# Nanobody edits against an AprI/Inh family metalloprotease inhibitor

The target was an AprI/Inh family metalloprotease inhibitor from an unclassified Pseudomonas.

Target sequence: MTPQTLSCRAAAWLLATLMMFYGAITMASSLLLADPSELVGHWQLQQAAQPGNSCALDLLQNAALGDGAECLSKWIGEAAVGWFPEPDGIAITGREGSRVIFFSRQKEGLYEARLKTDELIVLQRAR

Starting nanobody, numbered sequentially along the chain: QVQLQESGGGLVQAGGSLRLSCAASGRTDSIYIMGWFRQAPGKEREFVTAIITKVDFANYADSVKGRFTISRDNAKNTAYLQMNSLKPEDTAVYYCAGQEGFGGYAESEFDYWGQGTQVTVSS

Backbone model:
Amino acid sequence: MTPQTLSCRAAAWLLATLMMFYGAITMASSLLLADPSELVGHWQLQQAAQPGNSCALDLLQNAALGDGAECLSKWIGEAAVGWFPEPDGIAITGREGSRVIFFSRQKEGLYEARLKTDELIVLQRAR
Amino acid sequence: QVQLQESGGGLVQAGGSLRLSCAASGRTDSIYIMGWFRQAPGKEREFVTAIITKVDFANYADSVKGRFTISRDNAKNTAYLQMNSLKPEDTAVYYCAGQEGFGGYAESEFDYWGQGTQVTVSS
Repeated sequence: MTPQTLSCRAAAWLLATLMMFYGAITMASSLLLADPSELVGHWQLQQAAQPGNSCALDLLQNAALGDGAECLSKWIGEAAVGWFPEPDGIAITGREGSRVIFFSRQKEGLYEARLKTDELIVLQRAR
Repeated sequence: QVQLQESGGGLVQAGGSLRLSCAASGRTDSIYIMGWFRQAPGKEREFVTAIITKVDFANYADSVKGRFTISRDNAKNTAYLQMNSLKPEDTAVYYCAGQEGFGGYAESEFDYWGQGTQVTVSS
């Protein structure tokens, strides 16, 4: 092989790998990522086995949790202080910003998570 | 609109088994919970069981736990109630019900109702 033919092949490989990486990004974009403004507001948490075990949960514009944060913290056994949208869900964050629980989207306005006890909890917009 | 239609009711001897079906039609993708209520003569309609349609999470009234099993076939938009070890006190009209969100299991939280199917358990 001559040096010039090798250089042309290397350039083609870099372009092909970029195209494959771009394709992977477009396939990943099929995941639903909500705008934070669509999620801000009043929600309700319920335990699916015992719906009387419920809390309000407020998602605030500043990415903080409002009313109900202490109730959720008790259910998960660690501090729940903030939130942000992730693909196909809502992450709840602790004092240091790490995810402490993830609510998976089941439909618009309705999300689910599992506690460490495997108990199913439902997060949905307040009526 | 969502329509619910029960089938499979009938007369059965105590200790026997019966399987009810609830077929959903219309905008079935809007249903989050499918469940069963029952009403005995002279009594209020009471919760029996419900299942969340996209996951295998079911809740049961204490009076039927261990004897009744709810299941679903999402491809057919159909919920099933397998009733085993039937007792005369299980005699009732059984109603299929559906809920678009999760409001709990109180009767008032269910949006859609079937017409009911009679189950009679003889001693």

All structures and outcomes here were computed, so the rankings reflect predicted interfaces and not measured affinities.

## 1. F57I

The binder's F57, in CDR2, packed against target residues A48, A49 and L120. Replacing it with isoleucine was predicted to weaken binding greatly. The mutant could not be placed confidently, which suggested that this nonpolar patch needed the ring's broad face.

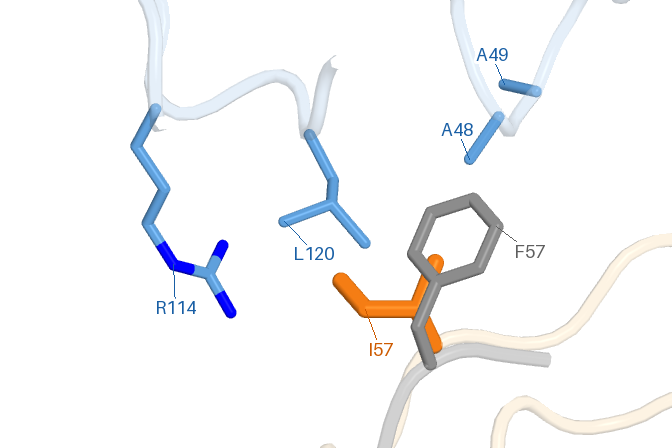
F57I near target residues A48, A49, R114 and L120, with the old side chain gray, the new one orange and the target's residues blue. The close-ups each come from a single predicted structure, whose polar contacts are dashed; the text follows the consensus of the predictions, so the two can differ.

## 2. G101L

In CDR3, G101 only grazed the target's L110 and Q124. The leucine mutant ranked higher and became the current lead. L101 lightly touched the same residues and also target K107. It may have added nonpolar cover or steadied the loop, though such faint contacts left the cause uncertain.

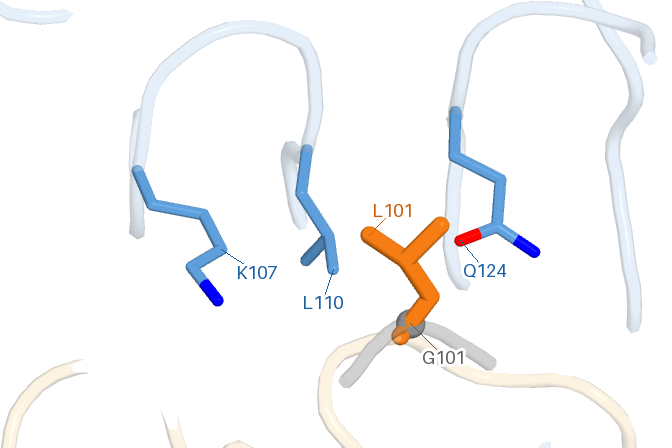
G101L beside target residues K107, L110 and Q124.

## 3. F57I with L101 present

F57I was tried again, now on the current lead, where F57 still lay against the target's A48, A49 and L120. It ranked worse. I57 kept L120 but lost both alanines, and the binder's Y105 stopped packing on A48. Isoleucine was apparently too small to span the patch.

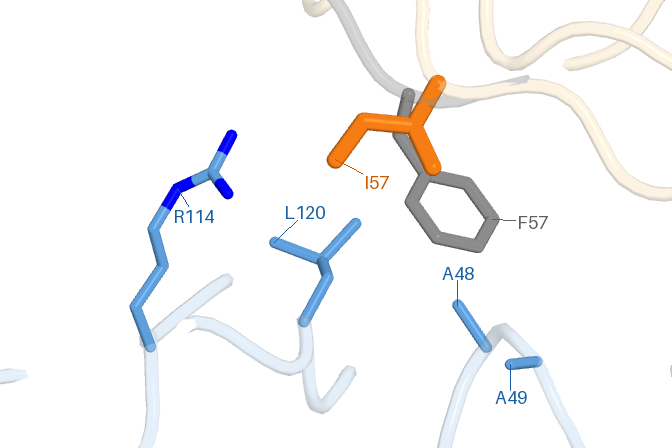
F57I in the L101 background, with target residues A48, A49, R114 and L120.

## 4. F102L

F102, in CDR3, packed on the target's Q46, A48, P51 and V122, and its backbone hydrogen-bonded to target Q124. Leucine here was predicted to be very harmful. L102 kept those partners and added a backbone hydrogen bond to Q46, but the binder's Y105 lost its packing on A48. A flat ring probably filled the site better and supported that tyrosine.

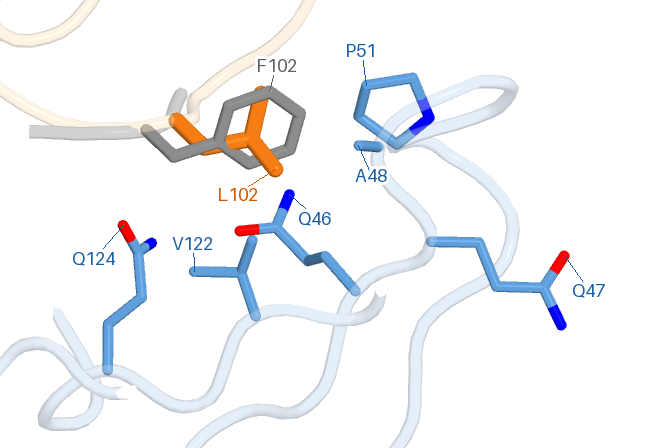
F102L among target residues Q46, A48, P51, V122 and Q124.

## 5. G104T

The CDR3 residue G104 just brushed the target's P51. With threonine in its place, the design ranked far lower, even though T104 packed against P51. The loop may have needed glycine's small size or its freedom to adopt unusual backbone angles.

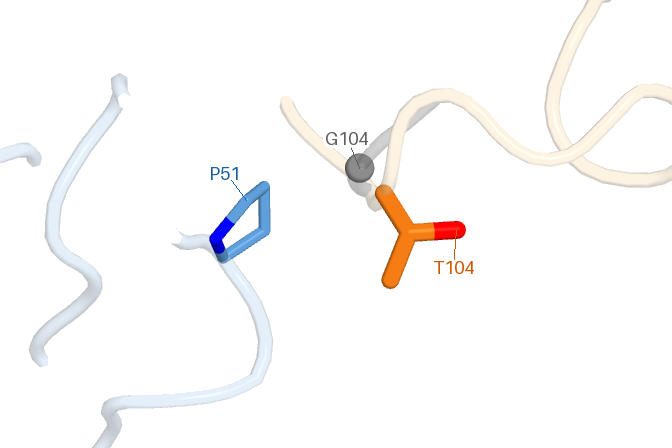
G104T next to target residue P51.

## 6. K54R

K54, in CDR2, made only glancing contact with the target's Q106. Arginine was predicted to be harmless, ranking about the same, and the current lead kept lysine. R54 touched Q106 just as lightly, so the choice between these positive side chains seemed to matter little.

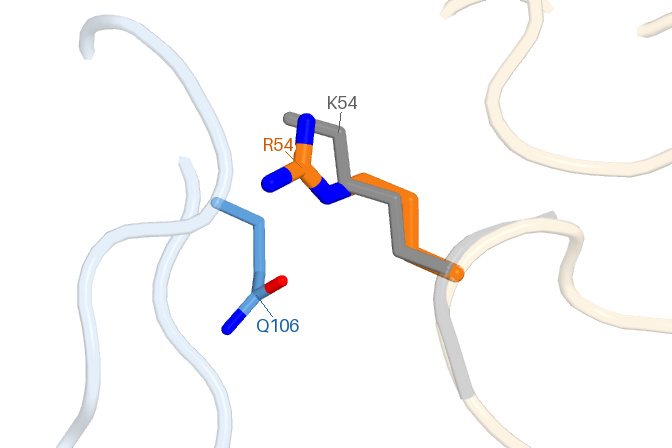
K54R near target residue Q106.

## 7. Y105K

Y105, in CDR3, packed against the target's A48 and P51 and hydrogen-bonded to the A48 backbone. The edit to lysine was predicted to diminish binding sharply, and no reliable pose emerged. A flexible, charged chain was probably a poor substitute for a ring resting on alanine and proline.

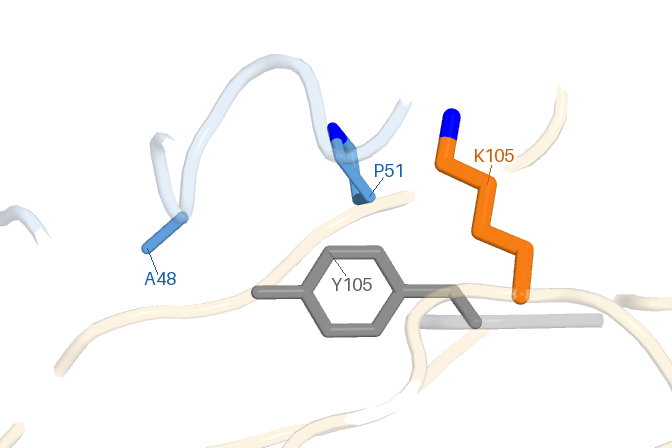
Y105K with target residues A48 and P51.

## 8. G104V

Valine replaced the binder's G104, which had scarcely touched target P51. This mutant ranked far worse than the current lead. V104 packed on P51, and the binder's N59 gained a hydrogen bond to the backbone of target A49, so added contacts did not explain the result. Like threonine, valine branches close to the backbone and may have strained the loop.

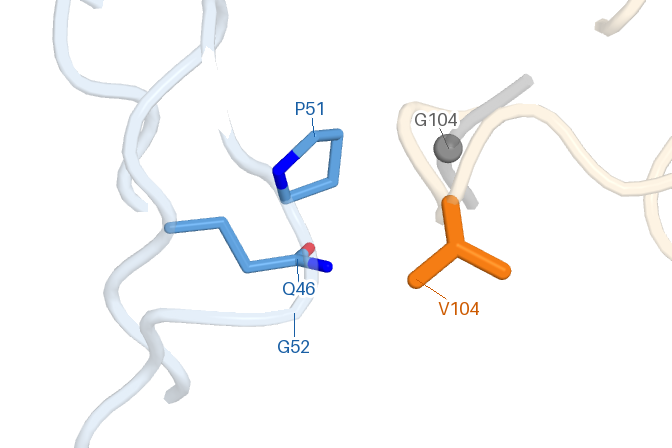
G104V near target residues Q46, P51 and G52.

## 9. I52K

In CDR2, I52 sat in light contact with the target's A48, E112 and L120. Lysine was predicted to weaken binding severely, leaving the complex without a dependable pose. Although E112 offered an opposite charge, the cost of putting lysine in partly nonpolar surroundings may have dominated.

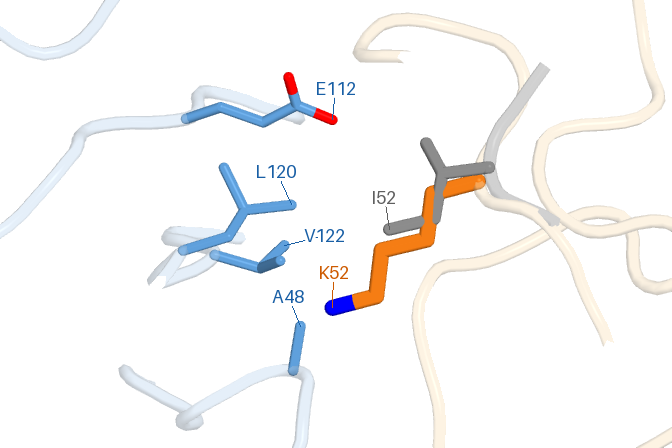
I52K laid onto the earlier design's pose, with target residues A48, E112, L120 and V122.

## 10. L101T

The binder's L101, which grazed target K107, L110 and Q124, was changed to threonine. The ranking fell far lower. T101 faintly touched L110, Q124 and target R127, but no longer reached K107. These small shifts explained little, although leucine's advantage over both glycine and threonine suggested a preference for a larger nonpolar side chain.

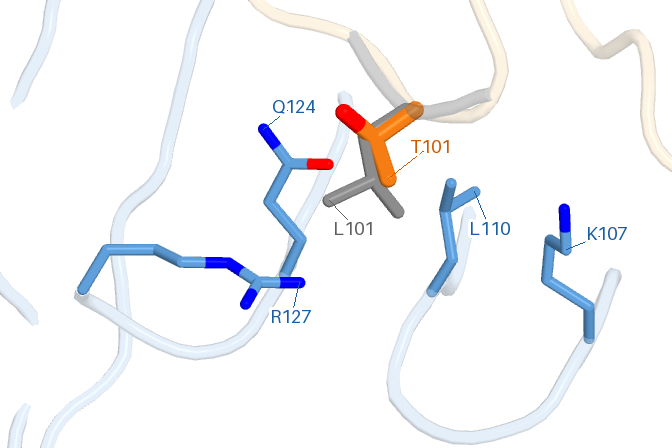
L101T beside target residues K107, L110, Q124 and R127.

## 11. Y105T

Threonine took the place of Y105, the binder residue that packed on target A48 and P51 and hydrogen-bonded to the A48 backbone. The edit was predicted to be harmful. T105 held no stable contact with the target, while the binder's N59 picked up a hydrogen bond to the A48 backbone. Threonine kept a hydroxyl but evidently lacked tyrosine's reach and packing surface.

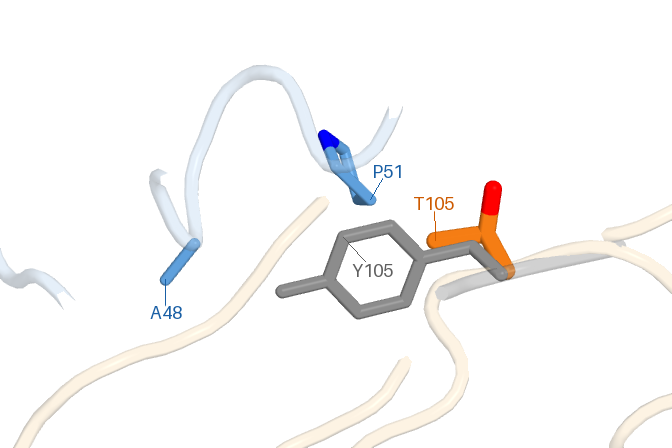
Y105T with target residues A48 and P51.

## 12. F102Y

This edit added a hydroxyl to the binder's F102, whose ring lay against target Q46, A48, P51 and V122. The mutant ranked far worse. Y102 kept that packing and the backbone bond to target Q124, and gained hydrogen bonds to the backbone of target Q47 and A48. The contacts did not account for the drop; perhaps the hydroxyl crowded the site or was costly to remove from water.

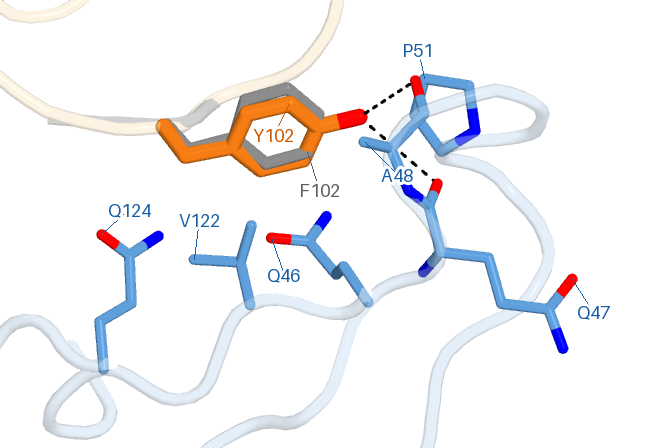
F102Y among target residues Q46, Q47, A48, P51, V122 and Q124.

## 13. F102Q

Glutamine replaced the binder's F102, removing the ring from target Q46, A48, P51 and V122. A large loss of binding strength was predicted, and the mutant's placement was uncertain. A flexible, polar amide probably could not reproduce the ring's nonpolar packing.

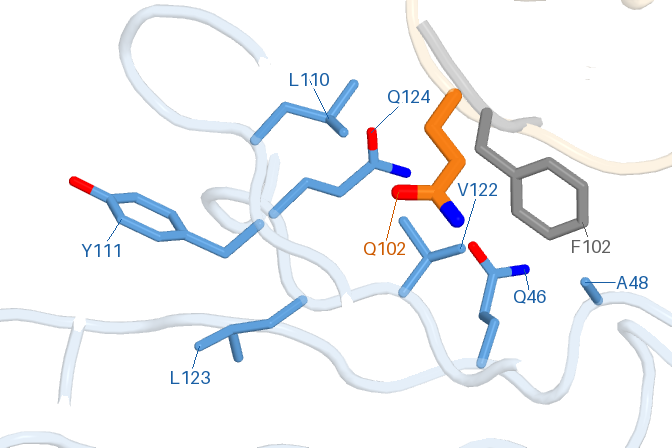
F102Q overlaid on the earlier design's pose, near target residues Q46, A48, V122 and Q124.

## 14. F57R

The binder's F57, covering target A48, A49 and L120, became arginine. The design ranked much lower and yielded no trustworthy pose. Arginine likely suited the nonpolar patch poorly, and the target's nearby R114 may have repelled it.

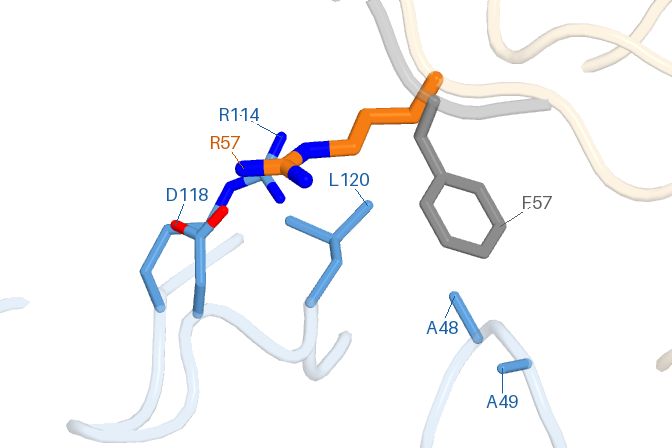
F57R laid onto the earlier design's pose, with target residues A48, A49, R114, D118 and L120.

## 15. F102H

Histidine put a smaller, polar ring where the binder's F102 had met target Q46, A48, P51 and V122. It was predicted to diminish binding greatly, and the pose could not be determined with confidence. Together with the leucine, tyrosine and glutamine mutants, this suggested that the site needed both phenylalanine's shape and its nonpolar character.

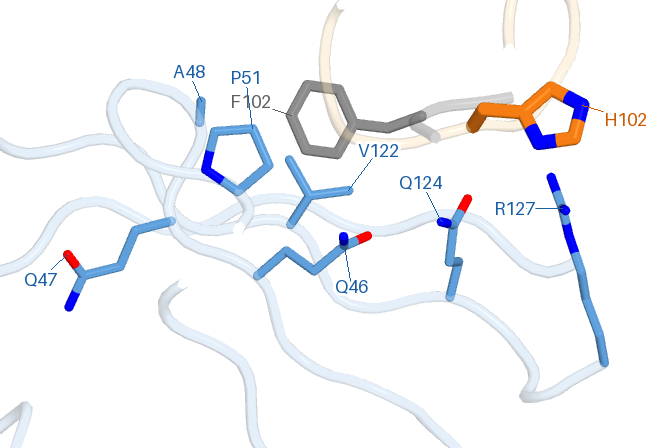
F102H overlaid on the earlier design's pose, near target residues Q46, A48, P51, V122 and Q124.

## 16. V55D

V55, in CDR2, made only slight contact with the target's E112 and L120. Aspartate was predicted to boost binding, and this mutant became the current lead. D55 formed a salt bridge with target R114, which apparently outweighed its closeness to the like charge of E112.

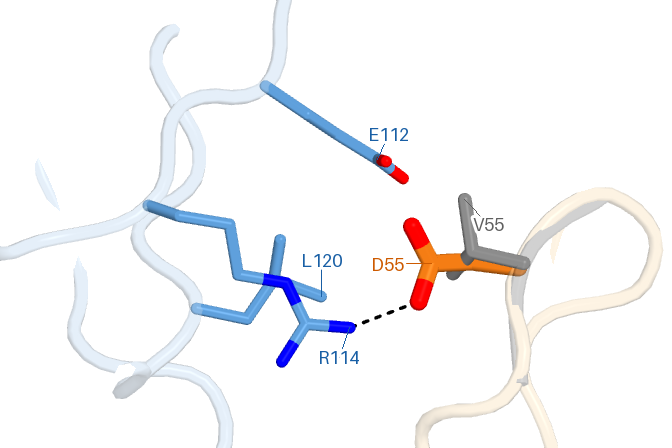
V55D beside target residues E112, R114 and L120.

## The best design

The best design carried G101L and V55D and ranked far better than the start. Its predicted interface was moderately confident, and in it L101 packed against the target's L110.

Final sequence: QVQLQESGGGLVQAGGSLRLSCAASGRTDSIYIMGWFRQAPGKEREFVTAIITKDDFANYADSVKGRFTISRDNAKNTAYLQMNSLKPEDTAVYYCAGQELFGGYAESEFDYWGQGTQVTVSS

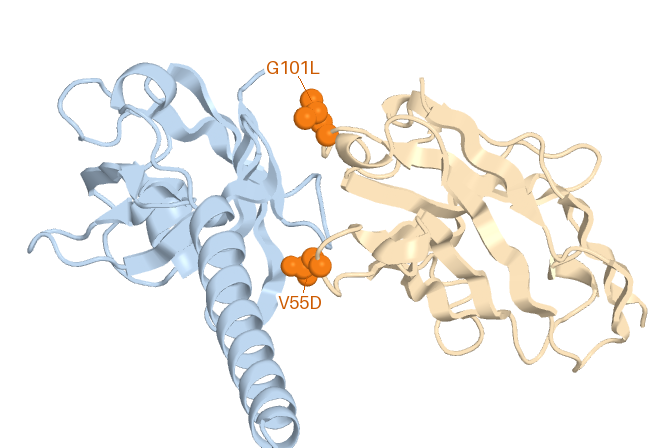
The whole final complex, with the target pale blue, the binder pale orange and the side chains that differ from the start as orange spheres.

## What the predictions favored

The predictions favored aromatic side chains around the target's A48: binder F57 against A49 and L120, F102 against Q46, P51 and V122, and Y105 against P51 with a hydrogen bond to the A48 backbone. They also favored leucine at binder position 101, beside target L110, and aspartate at 55, paired with target R114.

Other modelled contacts were never edited, so their importance went untested. The binder's Y32 packed on target Q106, L110 and E112 and hydrogen-bonded to E112. Binder S30 and E100 made backbone hydrogen bonds to target K107, and binder E109 formed a salt bridge with target R127.

On the binder, arginine was tolerated at 54, but the predictions argued against positive charge at 52, 57 or 105, branched replacements for G104, and threonine at 101. Above all, they favored keeping the aromatic trio intact, since every substitute tried ranked lower, even those that added hydrogen bonds.